Target, a DUF4254 domain-containing protein from Nocardia: MPRCRIADAGTGESKLPGKDLLLAAMRGMPHRSHPVLEAAAELAILHRCRAHSPGSPGDDEIDRQRAELVLAIDRFVLFVTPVPPGGAPLHTETIGTIVDRLAWHCTDAHITHADDEHAHGMAVLLLHKLADAYDELSEEVARGRRRLPSTFRP

Starting design, a 68-residue minibinder: SREERNREIDLLYVKARDAYQRVKDAKTEENVAAFYRAFEAIKKGHRDQGRPAMATLKEIQEIKEEVL

The two are predicted to dock like this:
Amino acid sequence: MPRCRIADAGTGESKLPGKDLLLAAMRGMPHRSHPVLEAAAELAILHRCRAHSPGSPGDDEIDRQRAELVLAIDRFVLFVTPVPPGGAPLHTETIGTIVDRLAWHCTDAHITHADDEHAHGMAVLLLHKLADAYDELSEEVARGRRRLPSTFRP
Amino acid sequence: SREERNREIDLLYVKARDAYQRVKDAKTEENVAAFYRAFEAIKKGHRDQGRPAMATLKEIQEIKEEVL
């Protein structure tokens, strides 16, 4: 059942961007101003930096910046999504963690394996499977049907 | 610790979400003022930790503008 009738059918009122916008932002394509899209694009840049210079002294700073971006995504999600009803199932990862993994897989597919047709094809398949899972989870979270792990304890 | 500081900021976001919901339920001077106070507390929390969070600040501004 499509979920575009009311809250999502507005002129870009979607609280969480869909997988296609995320992947485009990670590839450096133009995108509208949205905090999750901007964070995703930055995460992709950081993963590319690591892939080009693995084990460099800058890796600790990259990890710190990625952690800050993941935290920013998770705070956005916390702010814009409804409180799930008691008993809603708990997911094992936060949205920010999943976006960071998507950015890594995007780099893996398009930078690390660019010259190996078979490895590239497999990496793209894995990337799209994770992107599909993101779409499903983000829709459930946006509708208050799934809880995310958090350090917050109301 | 860093975990304690992050938890403190996360609580500020929860309070802001709750205040935002109250504005949506009834746009009164009191509810709007409480939202702005909660939002300012978030900004202070980020400044006290010295972190540059351009995406977070942009996001907070967009959401505030959408409500008001």
């Amino acid at each position: 059942m499509p979920r575009c009738r009311i809250a999502d059918a507005g002129t870009g009122e979607s609280k969480l961007p869909g997988k296609d916008l995320l992947l485009a932002a990670m590839r450096g394509m133009p995108h509208r101003s949205h905090p999750v899209l901007e964070a995703a694009a930055e995460l992709a840049i950081l993963h590319r930096c690591r892939a080009h210079s693995p084990g460099s002294p800058g890796d600790d700073e990259i990890d710190r910046q990625r952690a800050e971006l993941v935290l920013a995504i998770d705070r956005f999600v916390l702010f814009v999504t409804p409180v799930p009803p008691g008993g809603a199932p708990l997911h094992t990862e936060t949205i920010g963690t999943i976006v960071d993994r998507l950015a890594w897989h995007c780099t893996d597919a398009h930078i690390t394996h660019a010259d190996d047709e078979h490895a590239h094809g497999m990496a793209v398949l894995l990337l799209h499977k994770l992107a599909d899972a993101y779409d499903e989870l983000s829709e459930e979270v946006a509708r208050g049907r799934r809880r995310l792990p958090s350090t917050f304890r109301p | 610790s860093r975990e304690e500081r992050n938890r403190e900021i996360d609580l500020l976001y929860v309070k802001a979400r709750d205040a935002y919901q109250r504005v949506k339920d009834a746009k009164t001077e009191e509810n709007v003022a409480a939202f702005y106070r909660a939002f300012e507390a978030i900004k202070k929390g980020h400044r006290d930790q010295g972190r540059p969070a351009m995406a977070t600040l942009k996001e907070i501004q967009e959401i505030k503008e959408e409500v008001l």

The site centred on a target helix bearing E68, L71, A72, R75, F76, L78 and F79, flanked by P35 and E38 and by loops containing V83 and F152. Binder helix 1 lay along target R75, L78 and F79, helix 2 reached F79, and helix 3 covered P35 and F76. All structures and outcomes here were computed, and none was checked by experiment.

Each variant was compared with its parent, the best design up to that point. Mutations always refer to the binder.

## Variant 1: Y13F and Y20R

Binder Y13 rested against target R75, and Y20 against target F79. With both replaced, predicted binding was reduced, and the complex could not be modelled reliably. Either the missing hydroxyl at 13 or the exchange of a ring for a charge at 20 could have been responsible.

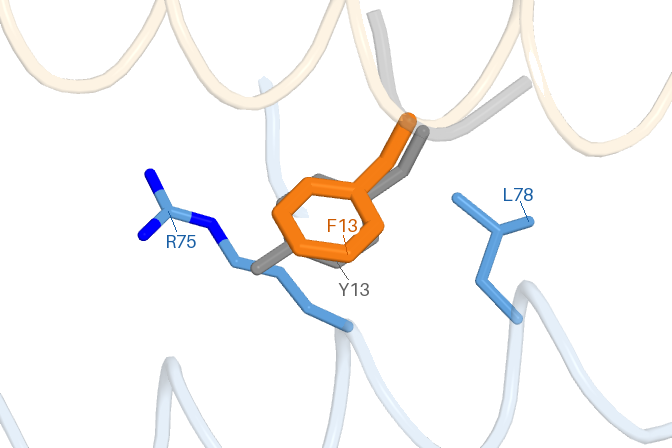
Y13F near target R75 and L78, with the old side chain gray, the new one orange and target residues blue. Throughout, dashed lines are the polar contacts of just the one model drawn; only those that persist from model to model count as bonds in the text.

## Variant 2: R17W

Binder R17 lay across target L78, F79 and V83. Tryptophan scored far below the parent and left the binding mode uncertain. Arginine's long, flexible chain can follow a nonpolar surface while keeping its charge in water, which a rigid double ring probably could not imitate.

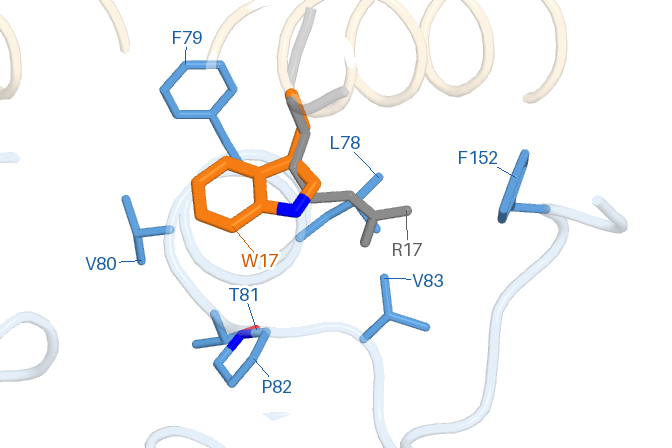
R17W overlaid on the parent's pose, beside target L78, F79 and V83.

## Variant 3: I9P and A55F

Binder I9 leaned on target R75, while loop residue A55 grazed target P35. Predicted binding was greatly reduced, with no dependable placement of the binder. Proline lacks the backbone NH that a helix needs and may have distorted helix 1, although bulk at 55 could also have interfered.

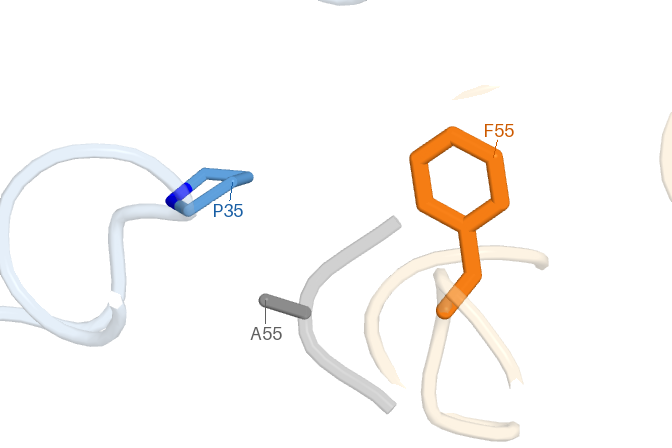
A55F overlaid on the parent's pose, near target P35.

## Variant 4: F35S

Binder F35, on helix 2, met the ring of target F79. The serine variant scored below the parent, and its docking was unresolved. A small polar side chain presumably left F79 less well covered and may have loosened the binder's own core.

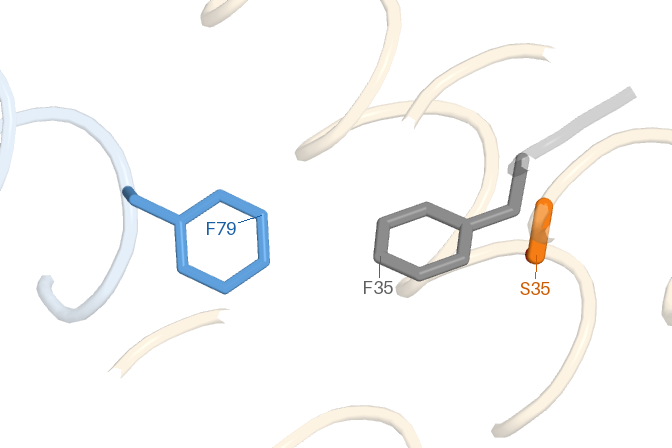
F35S beside target F79.

## Variant 5: R17E and E62N

Binder R17 covered target L78, F79 and V83, whereas E62 only brushed target S33, H34 and P35. The pair sharply reduced predicted binding and yielded no trustworthy complex. Glutamate's shorter, acidic chain seems poorly suited to that nonpolar patch, but its effect was not isolated.

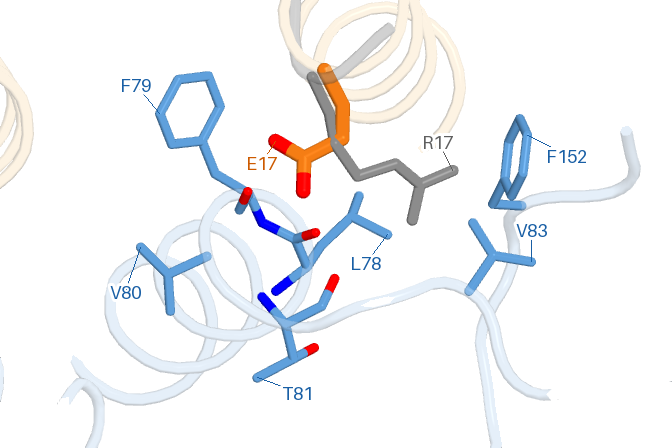
R17E overlaid on the parent's pose, near target L78, F79 and V83.

## Variant 6: R2Y and R17W

Binder R2 had no consistent target partner, and R17 spanned the target's L78, F79 and V83. This variant scored far below the parent, again without a settled binding mode. R17W alone had done the same, so tyrosine at 2 evidently offered no rescue.

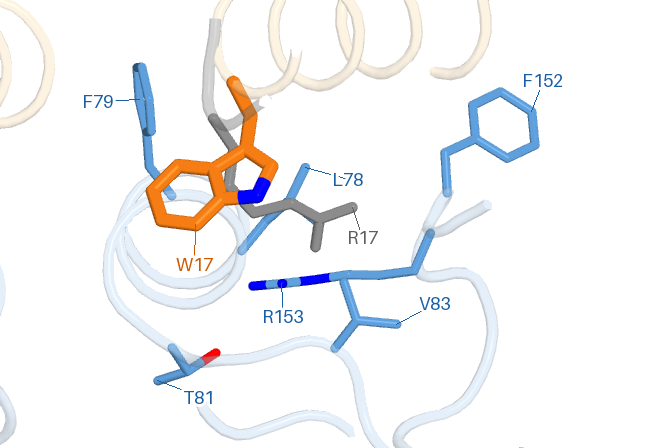
R17W with target L78, F79, V83 and F152.

## Variant 7: L11Y and A55L

Both old residues made only glancing contact, binder L11 with target F152 and A55 with target P35. Enlarging them greatly reduced predicted binding, and the binder could not be placed with confidence. Crowding was a possible cause, as with A55F, though neither position was tested alone.

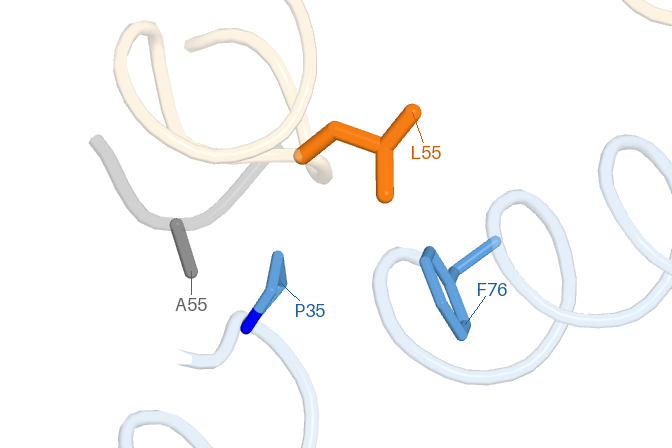
A55L overlaid on the parent's pose, near target P35 and F76.

## Variant 8: A16G and R51H

Binder A16 sat against target F79. R51 formed a salt bridge with target E68 but also lay near the like charge of target R75. Predicted binding improved, and this variant became the parent.

The binder shifted: G16 only skimmed F79, H51 had no regular partner, and binder V14 left target L78. Relief of repulsion from R75 or extra room for F79 may have outweighed the lost contacts.

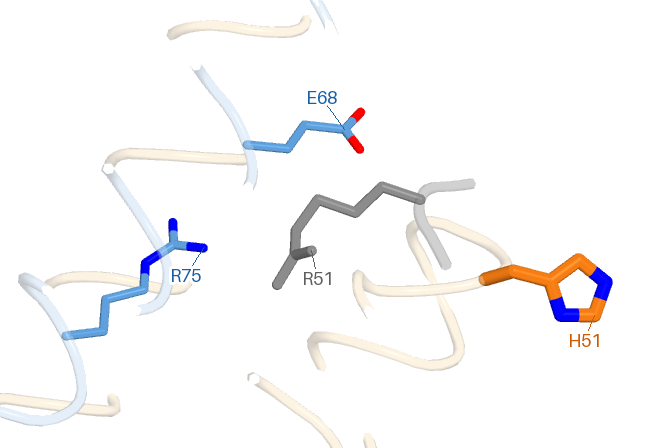
R51H with target E68 and R75.

## Variant 9: L11I and E59S

In this parent, binder L11 had no persistent target contact, and E59 rested on target P35. Predicted binding was essentially unchanged, so the parent stayed.

In a shifted pose, I11 reached target F152, S59 met P35 and F76, and binder T56 touched F76 and hydrogen-bonded to the backbone of target A72. The salt bridge from binder K58 to target E38 disappeared, perhaps offsetting those gains.

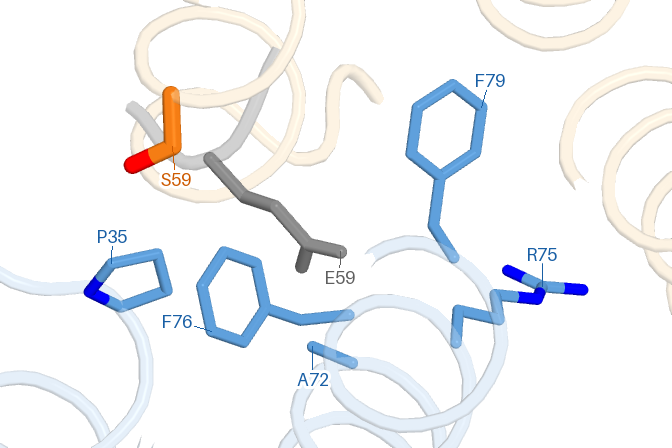
E59S near target P35 and F76.

## Variant 10: Y20V

Binder Y20 lay against target F79. With valine there, the design scored far below the parent.

V20 still touched F79, but the binder moved, losing the contact of its F35 with F79 and the K58 bridge to target E38. New contacts, binder N6 with target L71 and binder E66 with target K15, did not compensate. Tyrosine's reach probably helped hold the arrangement around F79.

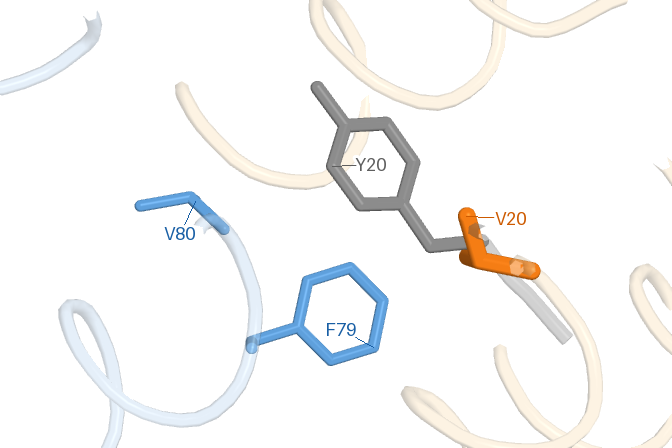
Y20V beside target F79 and V80.

## Variant 11: R17M and E62A

Binder R17 still spanned target L78, F79 and V83. E62 hydrogen-bonded to target S33 while sitting near the like charge of target E38. Predicted binding was heavily reduced, and no reliable pose emerged. Methionine is long and flexible, so arginine's charged tip may also have mattered, although losing the S33 bond was another possible cause.

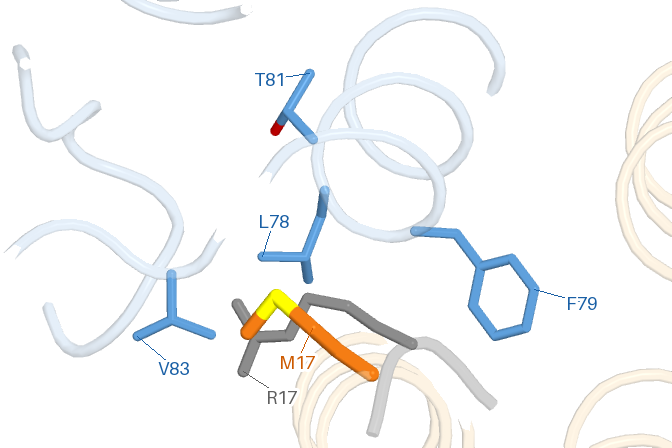
R17M with target L78, F79 and V83.

## Variant 12: Y13F and F35L

Binder Y13 contacted target R75, and F35 contacted target F79. These conservative mutations scored far below the parent and left the interface undefined. Each position had featured in an earlier decline, so the hydroxyl at 13, the ring at 35, or both may have been needed.

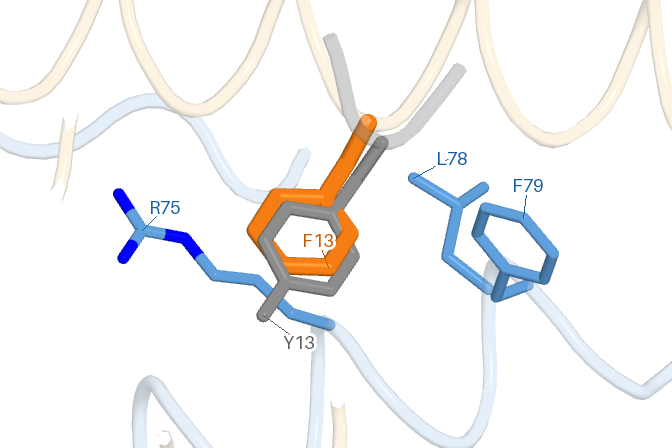
Y13F near target R75, L78 and F79.

## Variant 13: G16A and Y20F

Binder G16 lightly touched target F79, and Y20 lay firmly against it. Predicted binding was much reduced.

The restored A16 met F79 again, but in the altered pose F20 had no lasting target contact. A ring alone may not have sufficed at 20, though the returning methyl at 16 could equally have displaced it.

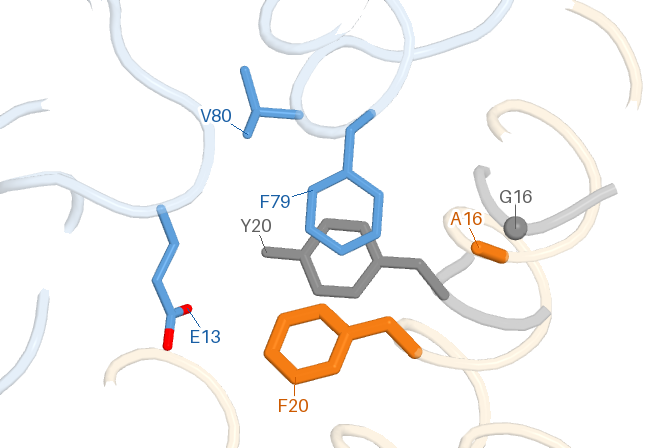
Y20F and G16A near target F79 and V80.

## Variant 14: F39W and E59K

Binder F39 made no regular target contact, while E59 touched target P35. The variant scored below the parent.

W39 stayed off the interface, and K59 met P35 and F76. As the pose moved, binder R2 gained target R64 and a salt bridge to E68, and binder N6 gained L71, but K58 lost its bridge to target E38. These contacts did not clearly explain the decline.

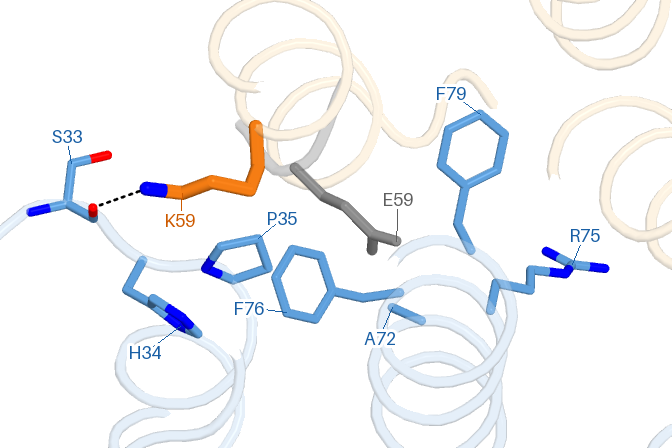
E59K near target P35 and F76.

## Variant 15: I63D

Binder I63 nestled against target F76, F79 and V80. Aspartate reduced predicted binding severely, leaving no credible docked structure. The likely reason was the cost of stripping water from a charge placed against nonpolar side chains.

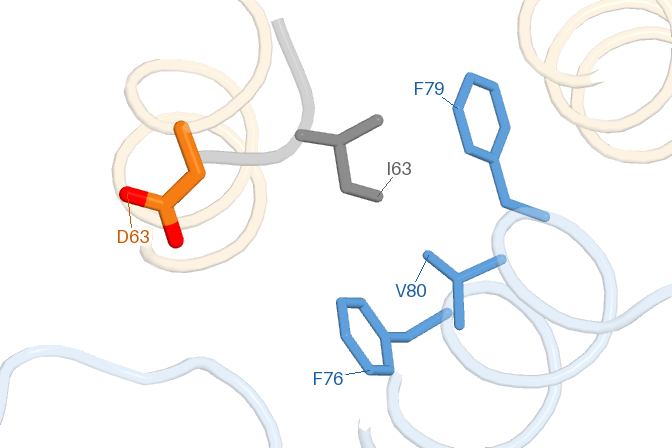
I63D overlaid on the parent's pose, beside target F76, F79 and V80.

## Variant 16: Q21K and M54Q

Binder Q21 had no stable target partner, and M54 just reached target E38. Together the mutations reduced predicted binding.

Neither new residue engaged the target consistently. The binder shifted, pairing its R2 with target E68, N6 with L71 and T56 with F76, while its K58 lost target E38. The contacts offered no clear cause.

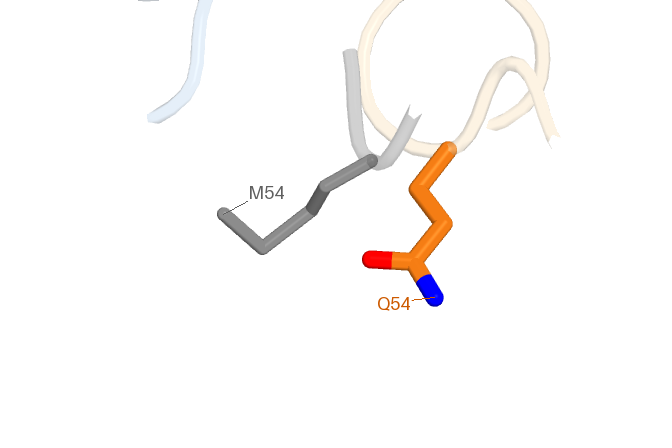
M54Q, with the parent overlaid on the new pose and no target residue close enough to draw.

## Variant 17: T56V

Binder T56, at the start of helix 3, grazed target A72. Valine greatly improved predicted binding and was carried forward.

V56 itself made no sustained target contact, although binder K64 now touched target V80. The contacts explained little of so large a gain. Swapping a hydroxyl for a methyl may have acted indirectly, by changing how helix 3 sat.

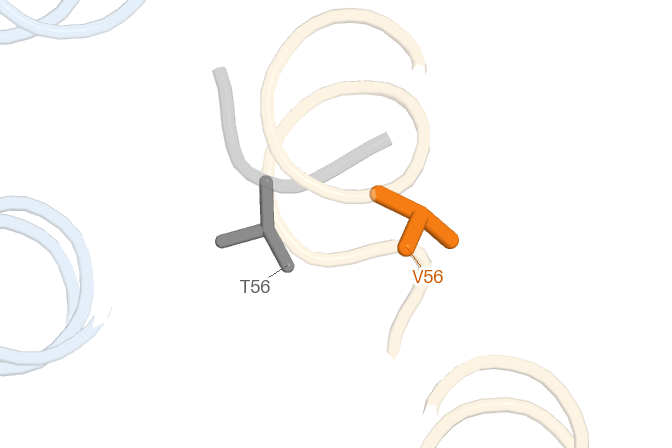
T56V, with the parent overlaid on the new pose and no target residue close enough to draw.

## Variant 18: M54H and A55G

Binder M54 now lay against target P35, E38 and A39, while A55 had no consistent partner. The variant scored above the parent, and both mutations were kept.

H54 hydrogen-bonded to target E68 and contacted L69 and A72, while G55 skimmed P35 and E38. In the new pose, binder V56 settled on target A72 and F76, K58 hydrogen-bonded to target S33, and binder L57 left P35, A72 and R75. Glycine's flexibility may have helped histidine reach this partly polar surface, but their contributions were not separated.

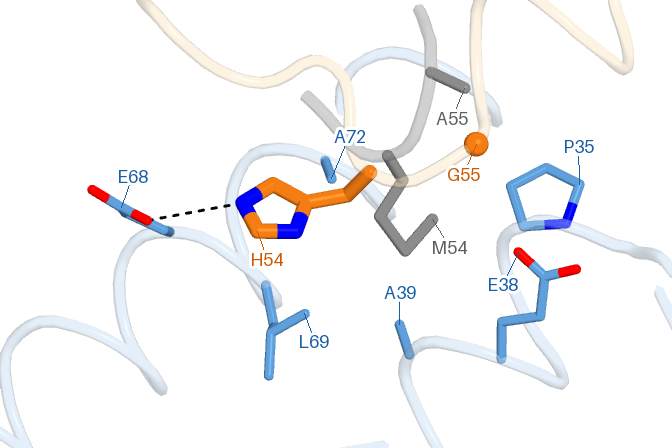
M54H and A55G among target P35, E38, E68, L69 and A72.

## What the predictions favored

Variant 18 was the best design overall: SREERNREIDLLYVKGRDAYQRVKDAKTEENVAAFYRAFEAIKKGHRDQGHPAHGVLKEIQEIKEEVL

It carried A16G, R51H, M54H, A55G and T56V, and scored far above the start, with a confidently modelled interface.

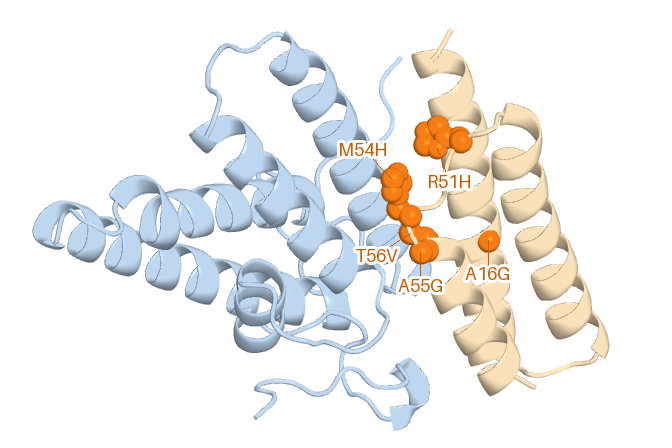
The final complex, with the target pale blue, the binder pale orange and side chains that differ from the start as orange spheres.

The predictions favored enclosing target F79 with binder R17, Y20 and F35, supported by nonpolar I42 and I60. Arginine at 17, tyrosine at 20 and phenylalanine at 35 each scored above a replacement tested alone. Target R75 was held by nonpolar contact from binder I9 and Y13, a salt bridge from D10 and a backbone hydrogen bond involving N6.

Around the loop and helix 3, the predictions favored valine at 56, eventually against target A72 and F76, and histidine at 54 facing target E68, paired with glycine at 55. Glycine at 16 and histidine at 51 were likewise favored as a pair.

The changes to avoid were tryptophan at 17, small side chains at 20 or 35, and aspartate at 63. Proline within helix 1, bulk at 55 and phenylalanine at 13 were also suspect, though tested only in pairs. Extra contacts alone did not assure better predicted binding.